Q: A lone tryptophan sits on a strand at this binding site, beside helices rich in leucines and acidic residues. The target is a RelE/ParE family toxin from a type II toxin-antitoxin system of Segatella.

Its sequence is: MEIIWSDMALHQLDGILDYVEEHFGASVSRKTLDDIDSKVGRLLLFPESGTPDYSYSSKLLNDKVLIRHLNIGPNVVYYNIDGEIINIMVIAHYRQSTVTVVKMINRFIEHHTK

The starting minibinder, 89 residues long, is: SLRANRTPEEQERRIFNILLFPMTRAHQIQIQMIRAGMATPRQARRWAEVARAVLRRIDEVGNDSPDARRYARVANELLAVVEEFLAAQ

Predicted starting complex, target first:
Amino acid sequence: MEIIWSDMALHQLDGILDYVEEHFGASVSRKTLDDIDSKVGRLLLFPESGTPDYSYSSKLLNDKVLIRHLNIGPNVVYYNIDGEIINIMVIAHYRQSTVTVVKMINRFIEHHTK
Amino acid sequence: SLRANRTPEEQERRIFNILLFPMTRAHQIQIQMIRAGMATPRQARRWAEVARAVLRRIDEVGNDSPDARRYARVANELLAVVEEFLAAQ
């Protein structure tokens, strides 16, 4: 198993870390990165441990993609499993609407499913 | 905000340093997999190629951050483990 962060997810993570640094300081921002990395890293051993989002399938450009999520504090990591690859597609605050999250996931699918 | 004052180059370096966290963790697990007999020579060669590419990028841009130094220690350990593993095949 291998974890691949999408460019979109990396920029979203950077935005989260910027926000935390501005409001809570650099030490808290560093701990936030360590925590996200640690919990996402558990997927290498337990790839199916995230909560499956079966209701998302009909809303996706490819309805055979099963989305799973991890809750990491106020942030939600959305991923899929494609053979030996775990794609970290989106990381967003838990208050983000389902519509917005689905649009982000569909942007990932559009760039990676040929 | 902190982002508003960054050049594109500074932003790219920040994204790269964030990426080093999961890459370091992946290399730690890859070392464990080789030592446990759970890796193929093809997998080990691919992992070494990735490690060399990232180390080359760190050197080319002169990235001397603590995160880059931590990554480099683990990546060099992986390269040594892969070399020993492939020699034994």

How should I read the comparisons?

A: The structures are models, so every effect on binding is predicted rather than measured. Each mutant is built on and compared with the template, the best design so far.

Q: Binder R6, in the opening loop, forms a salt bridge with target D18, and binder D67, in helix 3, forms one with target R30. What does R6M/D67L do?

A: Predicted affinity decreases sharply, and no reliable pose emerges. Lost charge pairing is a likely cause, though this mutant cannot separate the substitutions.

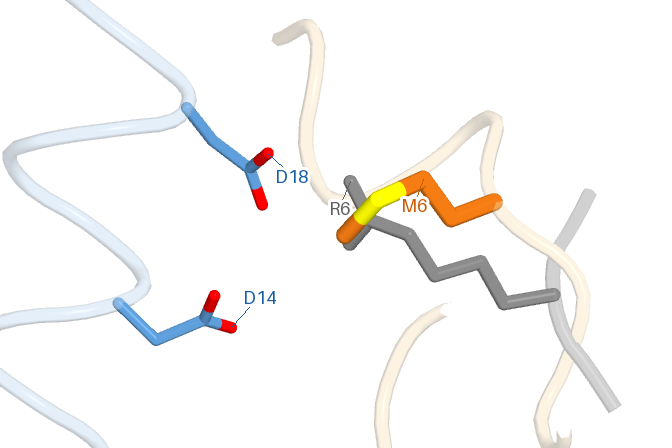
R6M overlaid on the template's pose near target D14 and D18, with the old side chain gray, the new one orange and target residues blue. Here and below, any dashes link polar atoms that lie close in one sampled model; the description keeps to bonds found in a majority of the models.

Q: In S1E/R6Y/I15A, binder S1 only grazes target E22, R6 pairs with target D18, and I15, in helix 1, rests on target L10, H11 and D14. How does it fare?

A: It ranks far lower, and its placement is uncertain. Tyrosine lacks arginine's charge and alanine lacks isoleucine's bulk, so either loss could matter.

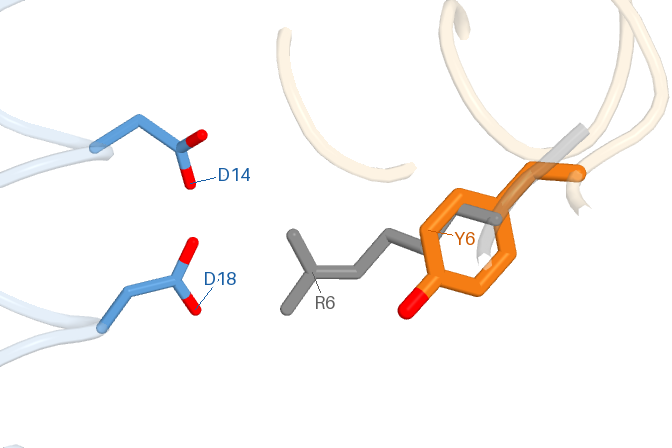
R6Y overlaid on the template's pose near target D14 and D18.

Q: What about L2V/I15V, which shortens both that isoleucine and the binder loop leucine lying against target E22?

A: Predicted affinity is lower. Binder V2 makes no lasting contact, and V15 keeps target L10 and H11 but loses D14. Binder R25 also loses its hydrogen bond to the target D37 backbone. Valine may be too short at either position.

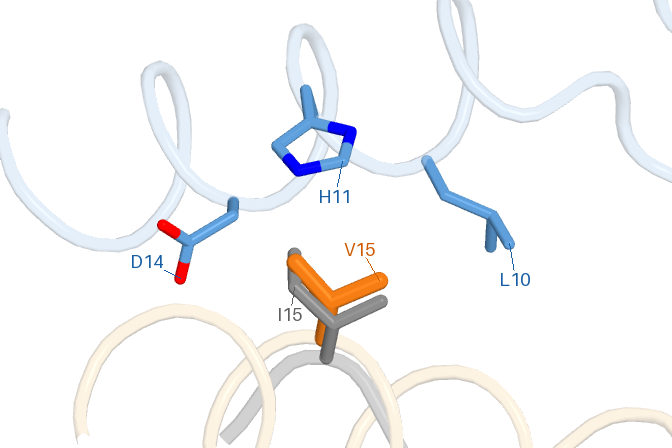
I15V beside target L10, H11 and D14.

Q: L2H/R6M changes the loop residues that meet target E22 and D18. What happens?

A: The calculation strongly disfavors it and gives no dependable pose. Methionine is long and flexible like arginine but cannot form a salt bridge, which may explain part of the drop.

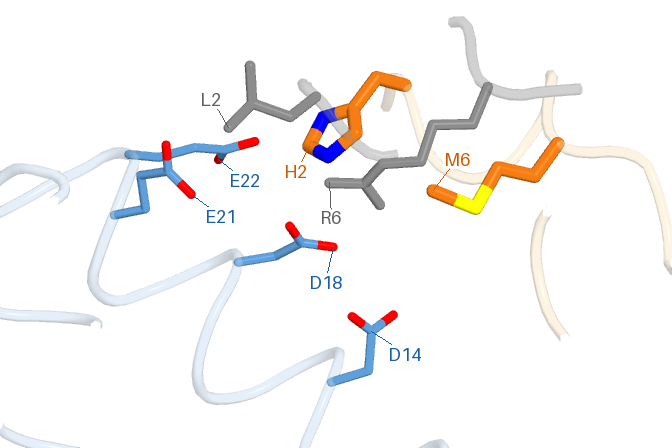
L2H/R6M overlaid on the template's pose near target D14, D18, E21 and E22.

Q: E10Q/W47Y/V54T alters binder E10 in helix 1 and W47 and V54 in helix 2, none in steady contact with the target. How does it compare?

A: It ranks higher and becomes the template. Binder Y47 brushes target M1. Elsewhere, binder I29 gains packing against target L45, R46 against target E2, and R42 forms a salt bridge with target E84. Helix 2 may sit better against the target, but no single substitution can be credited.

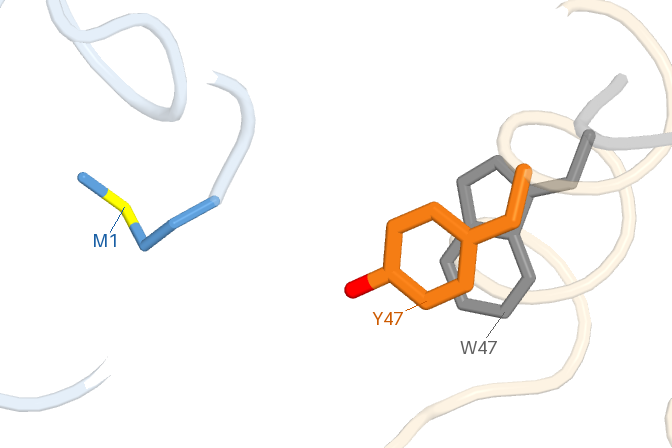
W47Y beside target M1.

Q: And S1F/R6N, replacing the serine near target E22 and the arginine paired with target D18?

A: Predicted affinity is much lower, with no trustworthy pose. Asparagine is short and neutral, so the missing positive charge is again a suspect.

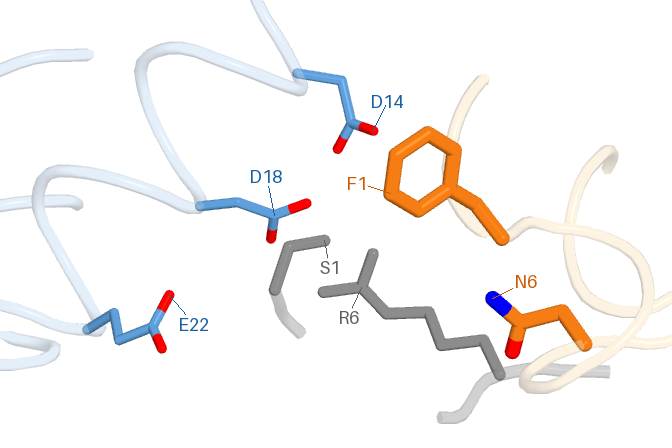
S1F/R6N overlaid on the template's pose near target D14, D18 and E22.

Q: Y47F/D67A changes the tyrosine brushing target M1 and the aspartate paired with target R30. What follows?

A: Predicted affinity is essentially unchanged, and the template stays. Binder F47 still brushes target M1, A67 loses the salt bridge, and Q43 gains a hydrogen bond to target E84. The bridge seems dispensable here, which points toward R6M as the larger problem in R6M/D67L.

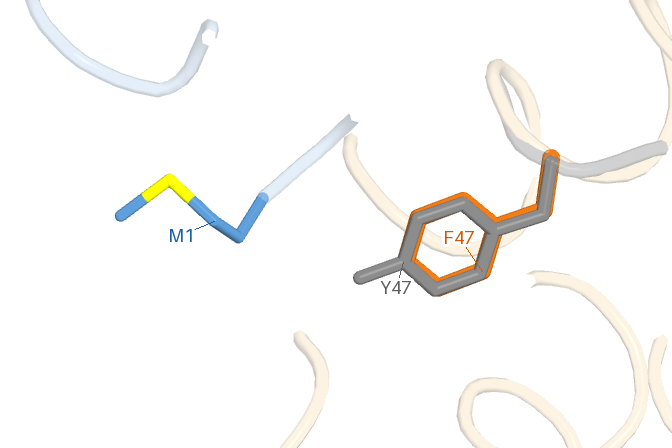
Y47F beside target M1.

Q: Binder R3, in the loop, lightly touches target H11, D14 and D18. Binder M33, in helix 1, lies against target L45, and Q43, in helix 2, skims target M1 and E84. How does R3K/M33V/Q43I do?

A: It is disfavored by the calculation. Binder K3 grazes only target D18, while V33 and I43 hold no steady contacts. Each side chain is shorter, so lost reach is a plausible reason.

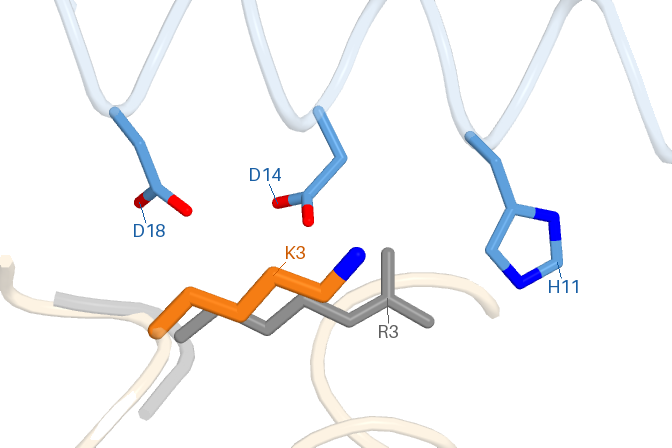
R3K beside target H11, D14 and D18.

Q: In helix 1, binder Q11 hydrogen-bonds to target D14, and I18 sits against target L13, D14 and L17. What does Q11W/I18S give?

A: A large decrease in predicted affinity, with the binding geometry unresolved. Serine probably leaves the leucines uncovered, and tryptophan may crowd the space where glutamine bonds.

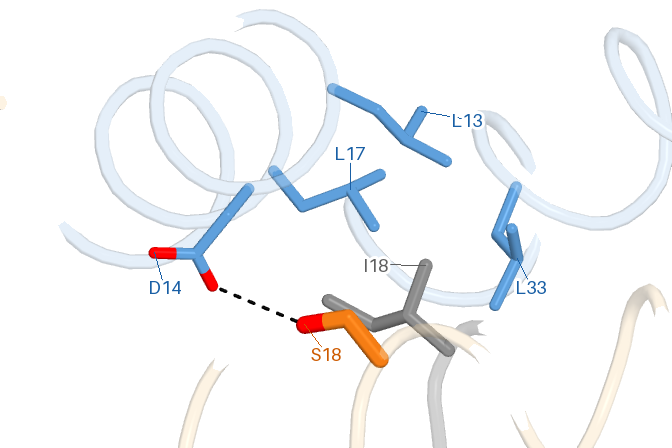
I18S with target L13, D14, L17 and L33.

Q: Binder R3 skims target H11, D14 and D18, and V50, in helix 2, skims target E2. Binder R25, in helix 1, lies over target D37 and S38 and salt-bridges the aspartate. What about R3L/R25P/V50E?

A: This mutant ranks far lower and cannot be placed reliably. Proline removes the charge and tends to break helices, making it a likely contributor, though the other substitutions may share the cost.

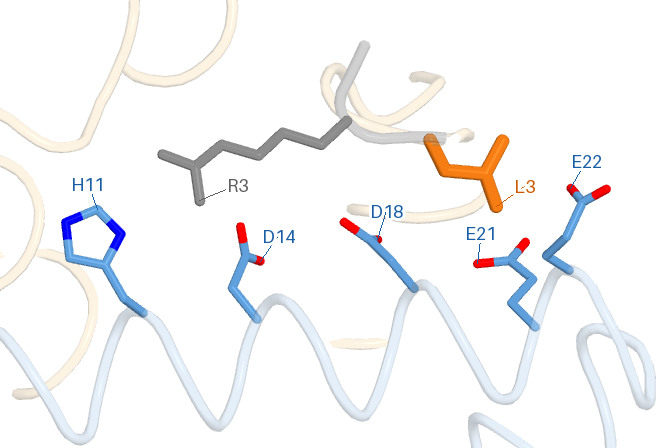
R3L with target H11, D14, D18, E21 and E22.

Q: R3N/I18M/F21K changes that same loop arginine, the isoleucine on target L13, D14 and L17, and binder F21, which reaches target R30 and L33 from helix 1. Where does it rank?

A: Far lower, without a convincing pose. Lysine would put a positive charge near target R30 and remove a ring from the nonpolar surface at target L33, although its effect is not isolated.

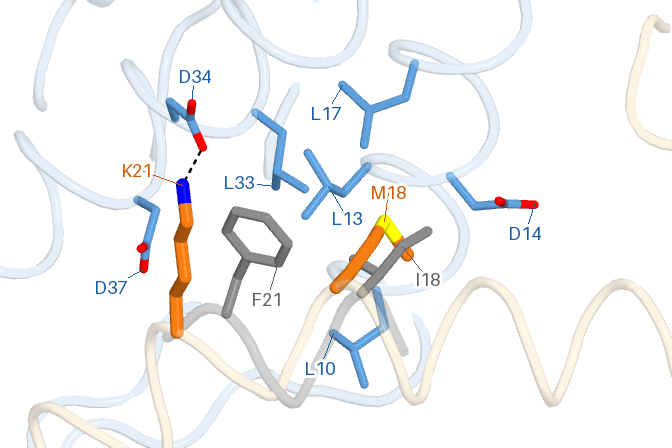
I18M/F21K with target L10, L13, D14, L17, L33, D34 and D37.

Q: Binder P22, in helix 1, rests against the tryptophan, target W5. What happens with R6I/P22Y, which also replaces the partner of target D18?

A: Predicted affinity decreases steeply, and the pose is uncertain. Every mutant lacking binder R6 behaves this way, so the result says little about tyrosine itself.

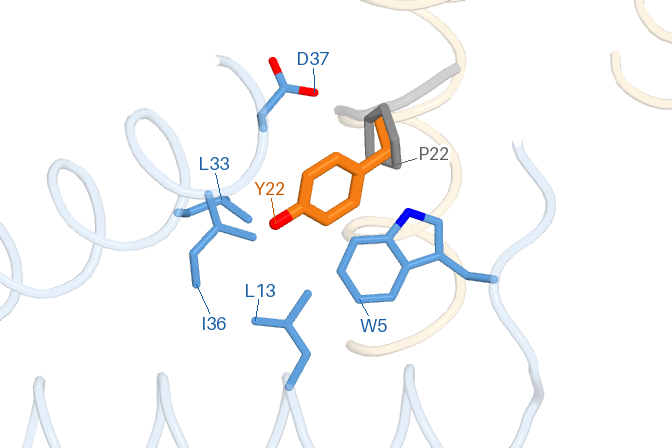
P22Y with target W5, L13, L33, I36 and D37.

Q: In the template, binder L2 lies against target E21, its loop neighbor A4 has no regular partner, and R42, in helix 2, pairs with target E84. How does L2R/A4R/R42K compare?

A: Its predicted affinity is lower. Binder R4 meets target D18 and R6 gains a salt bridge with target D14, but R2 and K42 make no lasting contact, and R46 loses its packing against target E2. Extra loop charge apparently does not offset those losses.

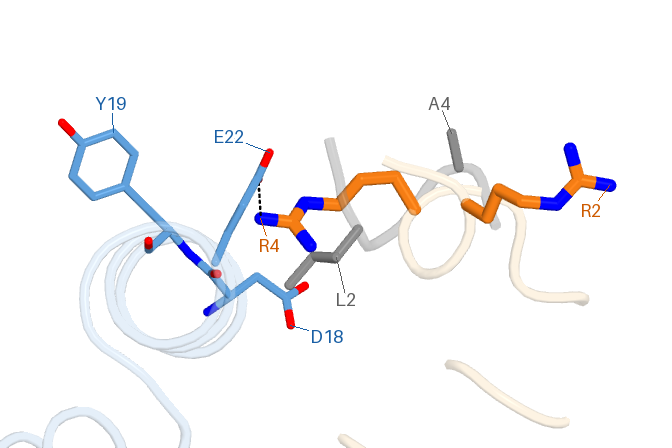
L2R/A4R near target D18, Y19 and E22, with the template overlaid on the mutant's pose.

Q: Binder I15 covers target L10, H11 and D14, A26 in helix 1 grazes target L44, and V50 grazes target E2. What does I15V/A26L/V50L do?

A: It is heavily disfavored by the calculation, and the binder sits differently. Binder V15 loses steady contact, L26 lands on target D14, and L50 brushes target L33. The branched leucines may fit the original arrangement poorly, while valine loosens its packing.

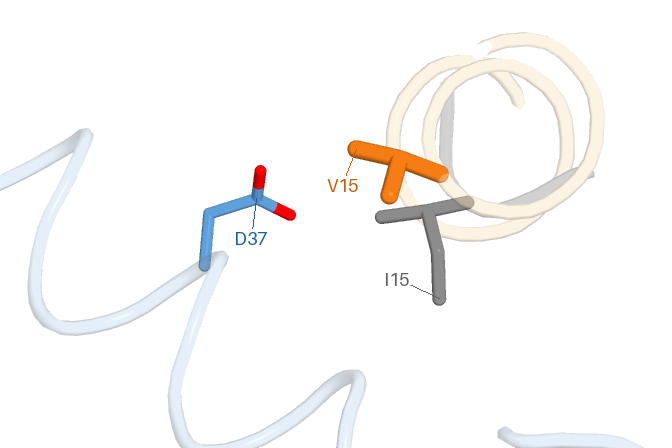
I15V with target D37, the template overlaid on the mutant's pose.

Q: R13M/P22R replaces a helix 1 arginine with no steady target contact and the proline on target W5. What is the result?

A: Predicted affinity increases, and this becomes the template. Binder R22 lies against target I3 and W5 and hydrogen-bonds to the I3 backbone. Binder R14 gains a salt bridge with target E21, F21 reaches target D34 and I29 reaches target G41, though L19 leaves target L10. Arginine plausibly suits this strand by combining a long stem for packing with a hydrogen-bonding tip, but R13M may also contribute.

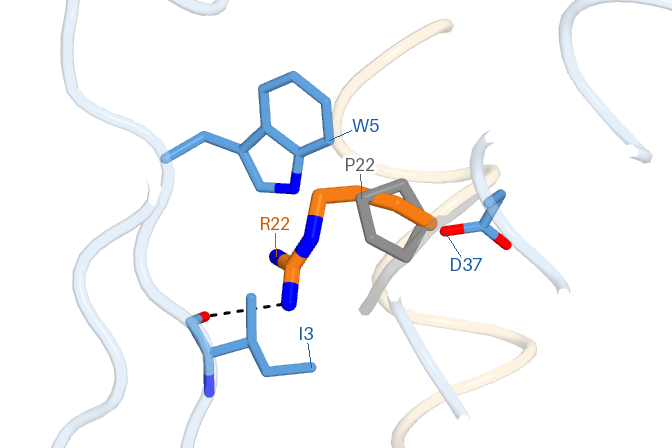
P22R beside target I3, W5 and D37.

Q: Binder A26 still grazes target L44, and Q43 now rests against target E84. How does A26Q/Q43E fare?

A: The calculation favors it, so it is carried forward. Binder Q26 fits against target E2, I3 and L44 and hydrogen-bonds to the I3 backbone. Binder E43 and Q30 bond to the target M1 backbone, while I29 loses target L45. Binder E43 also lies against target E84, a like charge, so the added bonds and packing presumably outweigh some repulsion. Neither substitution is tested alone.

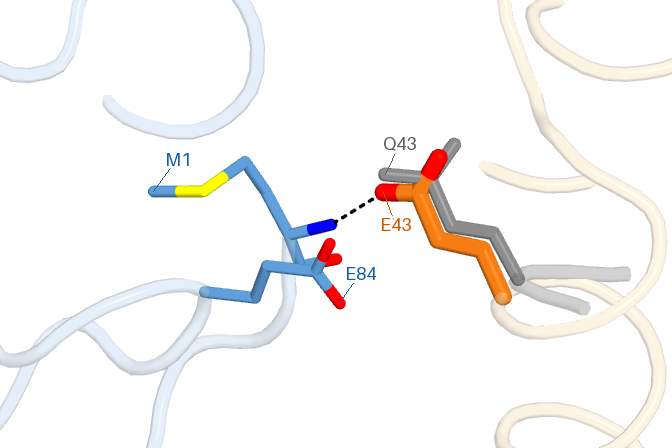
Q43E beside target M1 and E84.

Q: Which design is best overall?

A: That last one, which carries E10Q/R13M/P22R/A26Q/Q43E/W47Y/V54T and ranks far higher than the start.

Its sequence is: SLRANRTPEQQEMRIFNILLFRMTRQHQIQIQMIRAGMATPREARRYAEVARATLRRIDEVGNDSPDARRYARVANELLAVVEEFLAAQ

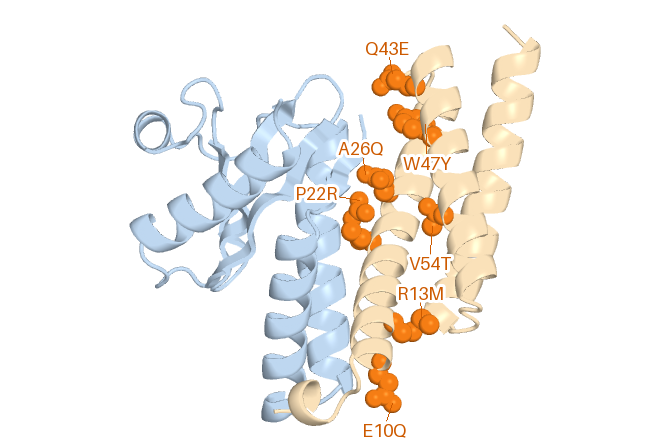
The final complex, with the target pale blue, the binder pale orange and side chains that differ from the start as orange spheres.

Q: What does this target want from a binder?

A: The predictions favor arginines facing its acidic residues: binder R3, R6 and R14 around target D14, D18 and E21, binder R25 at target D34 and D37, and binder R42 and R46 at target E84 and E2. They also favor substantial nonpolar side chains along helix 1, with binder I15, I18, F21, I29 and M33 covering target L10, L13, L17, L33, L44 and L45.

Near target W5, the favored designs offer long polar side chains to the target's backbone. In the final model, binder R22 and Q26 bond to target I3, and binder Q30, E43 and Y47 bond to target M1.

Because the substitutions come in groups, individual effects remain inferences. With that limit, the predictions favor keeping binder R6, and avoiding shorter side chains at binder I15, I18, M33 and R42, a positive charge at F21, and proline at R25.